An arginine is the most distinctive residue of this site: a long, positively charged side chain on a strand that otherwise offers a binder mostly backbone and greasy surface. It belongs to craniofacial development protein 2-like, from Bilateria, and the stretch used here may be only one domain of that protein.

Target sequence: MGDFNAKAGQKEDETEICVGTYGYGERNERGAKMIQFTLQNGLYVMNTFFKKHPNRKWTWASPDGITKNEIDFIMTDKKWIIRDVQVLGEFSIGSDHRIVRTRIEFNLKSERRKMIRKRT

The binder is a minibinder of 69 residues.

Starting design: RRRLRRLLSVYDPRTGRPSPYARIVAVRRDGPRAVTLDIRPGAPSGAPPAPRSIADRAEAVERYLERNR

The predicted pose of the binder on its target:
């Protein structure tokens, strides 16, 4: 049983710029540590910034199928180029974890401006 | 180059840090400055890296992104 997995939950106040409002489930103690780490290192937990149907958010299911958690996170320091994060629920790959799909776009108008300021 | 690898990291709950061992299992070019990646979350429990690791696929994505800077 993966009892030590971090669950991010949702942003708890506006100082938590590293996490969005669409995380699945509730934050646990290891999730709080993950959030502090990502905040201190300028990272973003990108899964939590995209609204999806709850059945398209969880990335892992327990062997008996009762417990489902969002525990596999795409992390980046370039939040604005990640345009989508979704979970592929219809493709089982011989694992109790799902595939995570992300779409990346460069040279958006706002990203070009931030790239000048945030390069390095 | 280096920033792409951090962009593709997947959280490893055992270390509390992003892991570069997440596997890119598919890459699709959606346009001159757009790519879609399918990522299998890694199993970082000491298993050796699979052949054709995320580093190999990340290099291909980096070359694509460099051509489209």
């Amino acid at each position: 049983m993966g009892d030590f997995n971090a669950k991010a939950g949702q942003k708890e106040d506006e100082t938590e710029i590293c996490v969005g409002t669409y995380g699945y489930g509730e934050r646990n103690e290891r999730g709080a540590k993950m959030i502090q780490f990502t905040l201190q290192n300028g990272l973003y937990v990108m899964n939590t910034f995209f609204k999806k149907h709850p059945n398209r958010k969880w990335t892992w299911a327990s062997p008996d199928g009762i417990t489902k958690n969002e525990i596999d996170f795409i992390m980046t320091d370039k939040k604005w180029i990640i345009r989508d994060v979704q979970v592929l629920g219809e493709f089982s790959i011989g694992s109790d974890h799902r595939i995570v799909r992300t779409r990346i776009e460069f040279n958006l108008k706002s990203e070009r401006r931030k790239m000048i300021r945030k390069r390095t | 180059r280096r920033r792409l690898r951090r962009l593709l990291s997947v959280y490893d709950p055992r270390t509390g840090r992003p892991s570069p061992y997440a596997r890119i299992v598919a890459v699709r070019r959606d346009g001159p400055r757009a790519v879609t990646l399918d990522i299998r979350p890694g199993a970082p429990s000491g298993a050796p890296p699979a052949p054709r690791s995320i580093a190999d696929r990340a290099e291909a994505v980096e070359r694509y992104l460099e051509r489209n800077r």

Structures and outcomes alike are computed, not measured, so real binding may behave differently from what is described here.

The arginine is Arg101 of the target, and in the starting design the binder's Asp38 forms a salt bridge with it. Around that pair, the binder's third strand lines up with the target strand running from Val100 to Phe106, sharing backbone hydrogen bonds through Arg33, Val35, Leu37 and Ile39. The binder's first strand pairs with the target's Phe73 and Met75 through Ser9 and Tyr11. Tyr11 also covers the target's Met34, while Leu65, on the binder's helix, rests against the target's Phe106.

The first variant combines R14E and E62R, and it scores level with the starting design. Arg14 lies in a binder loop and only grazes the target's Arg30; Glu62 is on the helix and has no lasting contact. After the changes, neither position holds the target steadily. Swapping charges probably matters little where nothing is firmly held. The starting design remains the best design so far.

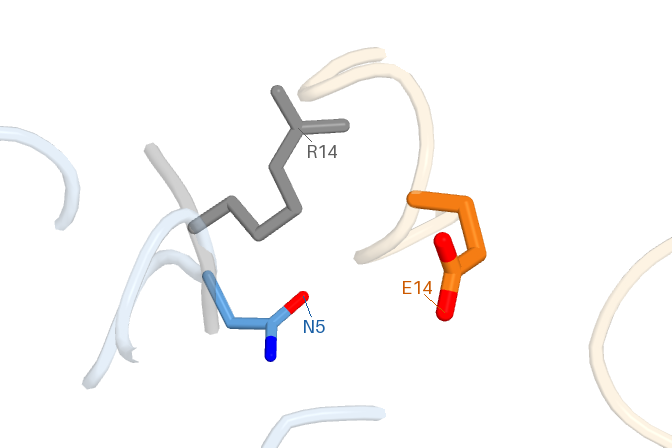
Close-up of R14E with the target's Asn5; the old side chain is gray, the new one orange and the target's residue blue. Throughout, dashed lines are the polar contacts of just the one model drawn; the text goes by what most predictions agree on, which may be fewer bonds.

The next variant carries R14E alone. It is predicted to be harmless, with no real difference from the best design so far, which stays in place. Glu14 makes only glancing contact with the target's Phe4 and Arg30. Nearby, Pro13 loses its backbone hydrogen bond to Arg30, and Arg17 moves off Phe37. A negative charge near Arg30 is favorable in principle, but the contact is perhaps too slight to count for much.

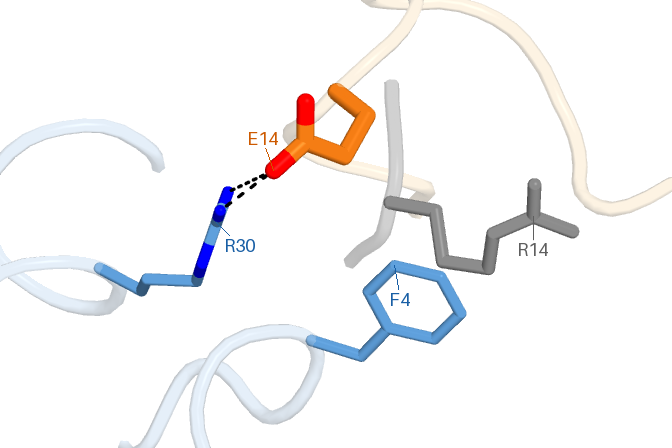
Close-up of R14E with the target's Phe4 and Arg30.

S53M comes next, and it ranks about equal to the best design so far, so it is not kept. Ser53 sits on the binder's fourth strand without a steady partner. Met53 reaches the target's Leu43 and Met75, a sensible match of greasy side chains. The binder also shifts its position, and the contacts from Pro13 to Arg30 and from Arg17 to Phe37 disappear. Those losses may offset the gain.

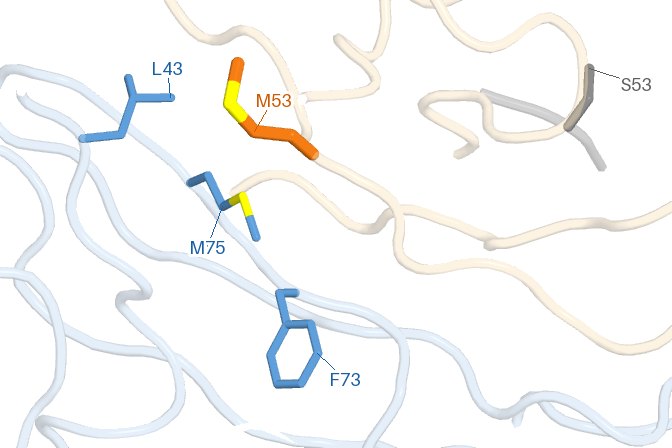
Close-up of S53M with the target's Leu43, Phe73 and Met75.

L7M and L37N are made together, and the pair is expected to reduce affinity by a large margin; the best design so far is unchanged. Leu7, in a loop, touches the target's Ile81 and Ile104. Leu37, on the third strand, also covers Ile104 and shares backbone hydrogen bonds with Thr102. The model gives no trustworthy placement for this variant, so its new contacts cannot be read. Asparagine is polar and suits a greasy neighbor like Ile104 poorly, which may contribute, but the pair does not show which change does the damage.

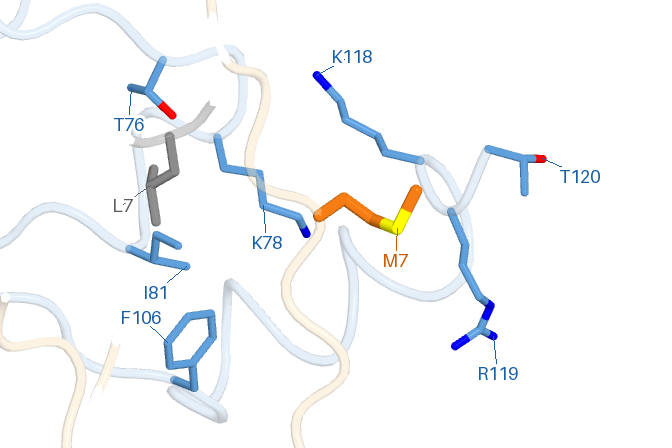
Close-up of L7M with the target's Thr76, Lys78, Ile81, Phe106, Lys118, Arg119 and Thr120.

With T15R and Y64F, the variant scores much the same as the best design so far and is set aside. Thr15 is in a loop and Tyr64 on the helix, and neither has a steady contact with the target before or after the changes. Elsewhere, Leu7 gains a backbone hydrogen bond to the target's Thr76. The even result fits two positions that seem to lie outside the working interface.

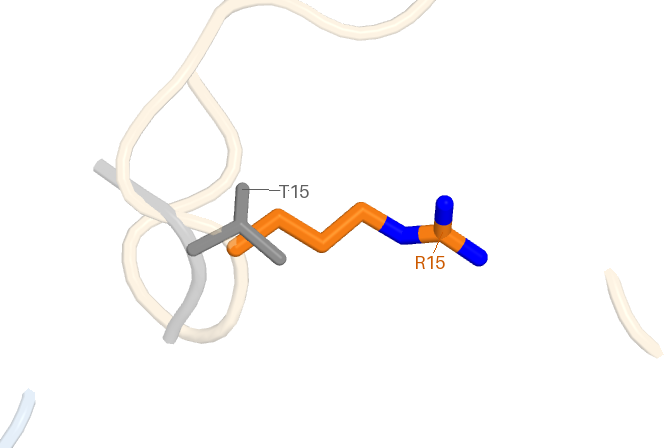
Close-up of T15R; no target residue is close enough to be drawn.

Y11V and T36E form the next variant, predicted to be neutral overall, and neither change is carried forward. Val11 keeps the backbone pairing with the target's Phe73 and still covers Met34 and Met75, though it gives up Ala6. On the third strand, Thr36 lies against Arg101; Glu36 stays there and adds a salt bridge, as opposite charges allow. Pro13 meanwhile trades its hydrogen bond to Arg30 for one with Ala6. The contacts do not show why the new salt bridge brings no visible benefit.

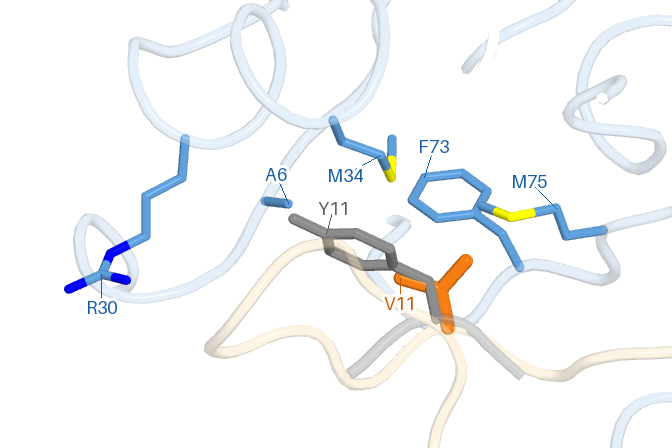
Close-up of Y11V with the target's Ala6, Arg30, Met34, Phe73 and Met75.

A55V and D56L, neighbors on the fourth strand, are changed together, and this variant ranks higher than the starting design. It becomes the best design so far, and both changes are carried forward. Neither Ala55 nor Asp56 holds the target steadily. Val55 now covers the target's Leu43 and Met75, while Leu56 rests on Ile74 and forms backbone hydrogen bonds with Met75 and Thr76. The binder shifts: Ser9 loses its pairing with Met75, Leu7 leaves Ile81, and Tyr11 moves from Ala6 toward Phe37. The likely reason for the gain is more greasy surface facing a greasy patch, though the pair does not divide the credit.

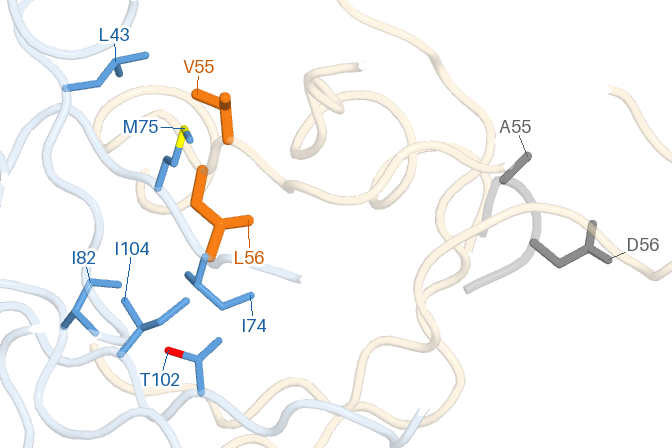
Close-up of D56L and A55V with the target's Leu43, Ile74, Met75, Ile82, Thr102 and Ile104.

Built on that design, Y11K and R52E together score about even with it, and the best design so far stays as it is. Tyr11 touches the target's Met34 and Phe37, whereas Lys11 has no steady contact. Arg52, on the fourth strand, only brushes several target residues; Glu52 settles against Asp72 and pairs through its backbone with Phe73. The new pairing may make up for the lost tyrosine contacts, but the two effects are not separated.

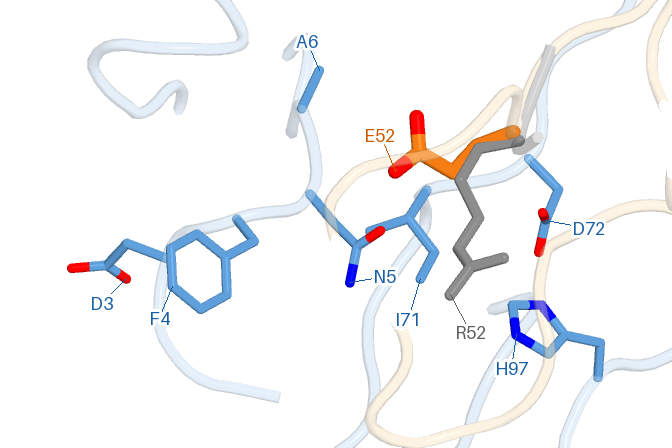
Close-up of R52E with the target's Asp3, Phe4, Asn5, Ala6, Ile71, Asp72 and His97.

R33W and L37N make a variant that falls far below the best design so far and is dropped. Arg33 holds the target's Phe106 through its backbone and its side chain, and Leu37 pairs with Thr102 while covering Ile104. In the variant, Trp33 pairs with Ile104 and Asn37 with Val100, so the pairing slides two residues along the target strand. Val35 loses its own pairing with Ile104. Losing leucine's greasy contact with Ile104 may help unsettle the strand, but Trp33 could be equally responsible.

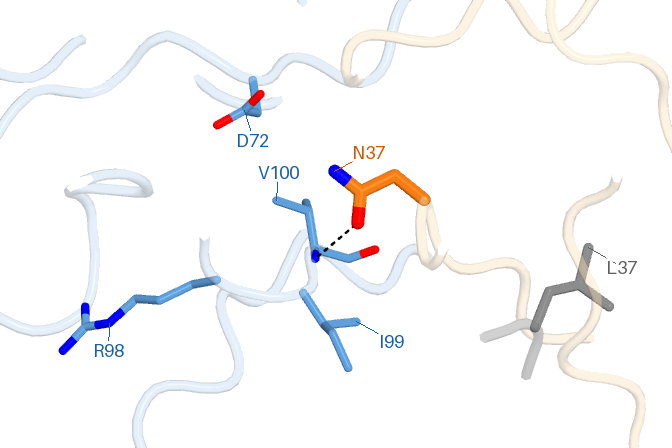
Close-up of L37N with the target's Asp72, Arg98, Ile99 and Val100.

V61A, a single change on the helix, is expected to reduce affinity, and the best design so far is kept. Val61 lies against the target's Ile104 and Phe106. Ala61 still meets Phe106 but no longer reaches Ile104, although Leu56 moves in to touch that residue. Alanine is smaller than valine, and the lost greasy contact is the likely cause of the drop.

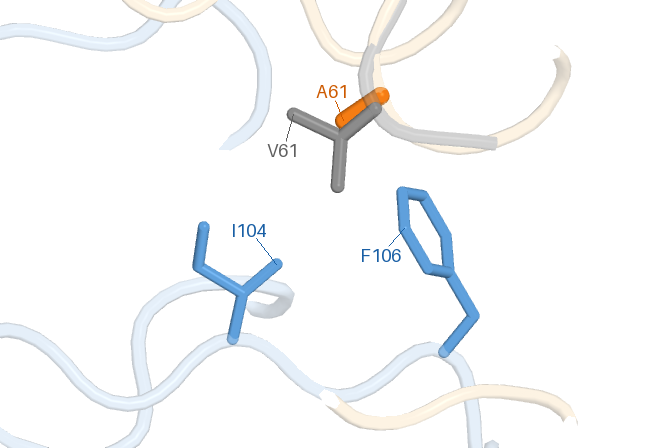
Close-up of V61A with the target's Ile104 and Phe106.

For R14S, the prediction is no meaningful change, so Arg14 stays. In the current design this loop arginine has no steady contact with the target. Ser14 forms a hydrogen bond to the target's Arg30, and Arg33 additionally touches Leu108. A single polar contact at the edge of the interface probably adds little.

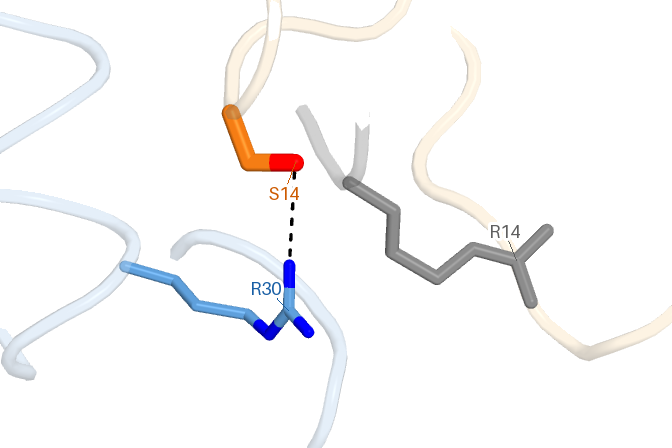
Close-up of R14S with the target's Arg30.

R14Y and I39V are tried together, and the variant ranks alongside the best design so far without displacing it. Tyr14 finds the target's Lys33. On the third strand, Val39 keeps the backbone pairing with Val100 and also touches Ile74. Pro13 gains Met75 while Tyr11 loses Phe37. Valine is greasy like isoleucine and only slightly smaller, which may be why the strand accepts it.

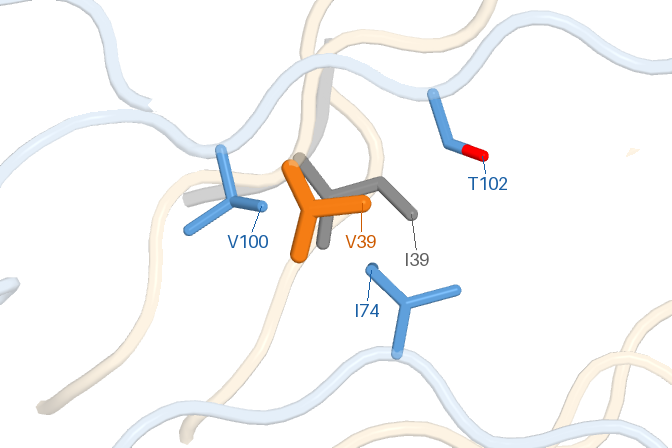
Close-up of I39V with the target's Ile74, Val100 and Thr102.

S53M returns, now beside Val55 and Leu56, and here it scores above the best design so far. It takes that place, so Met53 is carried forward with the two earlier changes. Ser53 already touches the target's Phe73 and Met75; Met53 reaches Met34, Phe37 and Met75. Pro13 also meets Met34, and Arg40 meets Ile99, while Tyr11 gives up Phe37. The longer, greasy side chain probably fills this patch better than serine. The same change was neutral in the starting design, so its value appears to depend on its surroundings.

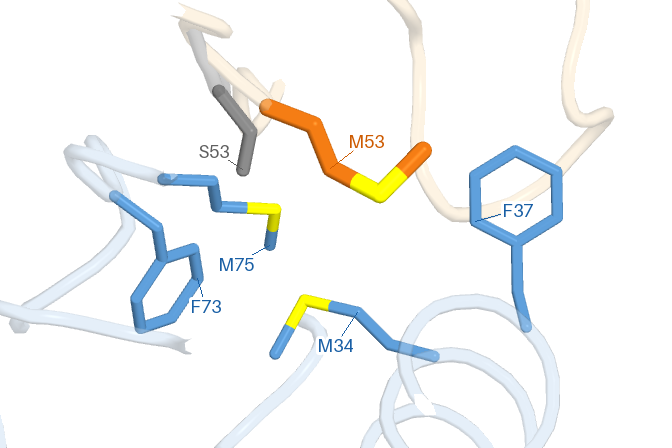
Close-up of S53M with the target's Met34, Phe37, Phe73 and Met75.

D38Y and A58W give a variant predicted to be harmless but no improvement, and the best design so far holds. Asp38 loses its salt bridge with Arg101 when it becomes tyrosine, yet Tyr38 still lies against Arg101 and Ile99 and adds Leu88. At the start of the helix, Trp58 keeps the backbone hydrogen bond to the target's Asp77 and the contacts with Lys78 and Phe106, and now covers Asp77 too. The added aromatic surface may compensate for the lost charge pair.

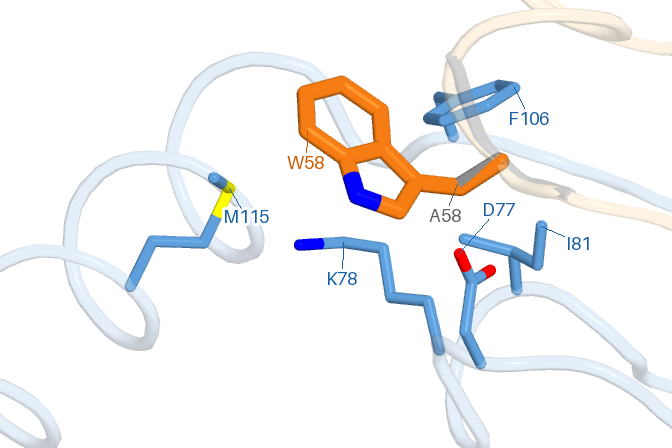
Close-up of A58W with the target's Asp77, Lys78, Ile81, Phe106 and Met115.

R28P joins D38F in a variant that again ranks level with the best design so far, and neither change is kept. Arg28, on the second strand, sits near the target's Arg101, where like charges repel; Pro28 has no steady contact. Phe38 gives up the salt bridge but touches Leu88, Ile99 and Arg101. Relief from the repulsion and new greasy contact may balance the missing salt bridge, though the pair leaves their shares unknown.

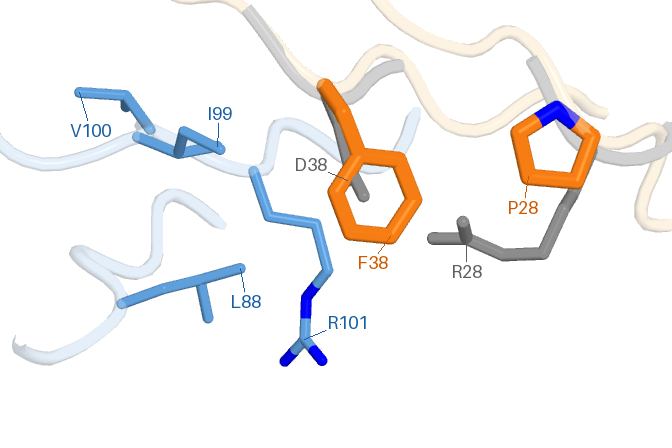
Close-up of D38F and R28P with the target's Leu88, Ile99, Val100 and Arg101.

V61I, made alone, is predicted to make no clear difference, and Val61 remains. Ile61 touches the same two target residues as valine, Ile104 and Phe106. Its slightly larger greasy side chain seems to preserve what matters here without adding a new partner.

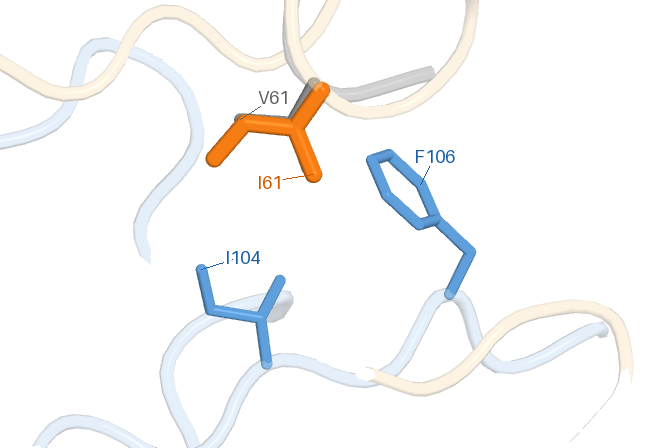
Close-up of V61I with the target's Ile104 and Phe106.

T36L and I39W together are predicted to be strongly harmful, and the best design so far is retained. Leu36 touches the target's Arg101 and adds Arg103. Trp39 keeps its backbone pairing with Val100, covers Asp72, Phe73, Ile74 and Val100, and forms a hydrogen bond to Thr102. Against these gains, Pro13 loses Ala6 and Met34, and Arg33 no longer covers Phe106. Tryptophan's bulk may force those losses, but the contacts do not account for so large a fall, and the two changes are not separated.

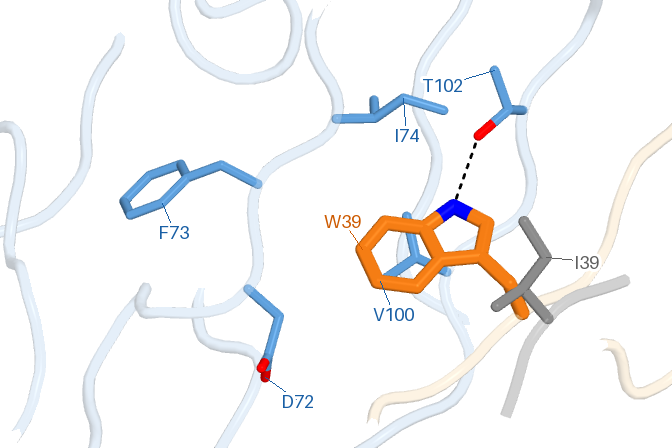
Close-up of I39W with the target's Asp72, Phe73, Ile74, Val100 and Thr102.

The overall best is therefore the design carrying S53M, A55V and D56L, which ranks far higher than the starting design.

Best design: RRRLRRLLSVYDPRTGRPSPYARIVAVRRDGPRAVTLDIRPGAPSGAPPAPRMIVLRAEAVERYLERNR

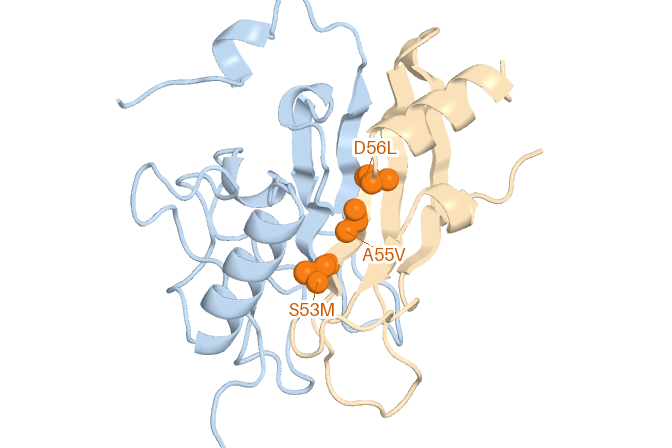
The whole final complex, with the target in pale blue, the binder in pale orange and the side chains that differ from the start as orange spheres.

For this target, the predictions favor a binder that pairs with two stretches of backbone and fills the greasy surface beside them. On the binder's fourth strand, positions 53, 55 and 56 suit greasy side chains facing the target's Met34, Phe37, Leu43, Ile74 and Met75. Valine and leucine at 55 and 56 were tested only as a pair, and methionine at 53 helps only once they are present.

On the third strand, the predictions favor keeping the pairing with Val100 to Phe106 intact. Leucine at 37 looks worth preserving: both variants with asparagine there fare far worse, though each carries a second change. Position 39 accepts isoleucine or valine, while tryptophan is a risk, again judged only in a pair. Beside Arg101, position 38 can hold an acid or, in the pairs tested, an aromatic residue.

On the helix, position 61 needs a greasy side chain at least as large as valine; isoleucine serves equally well, and alanine is too small. Leu65, also against Phe106, is untested and best left alone.

Other positions appear forgiving. Position 14 tolerates acidic, small polar and aromatic side chains without a gain, so extra contacts with Arg30 are a poor place to seek improvement. Positions 11, 15, 62 and 64 also accept the changes tried, though only in pairs. What the predictions advise against is polar residues in the greasy core, shrinking the helix contact at 61, and judging a change by its number of new contacts when it may disturb the strands.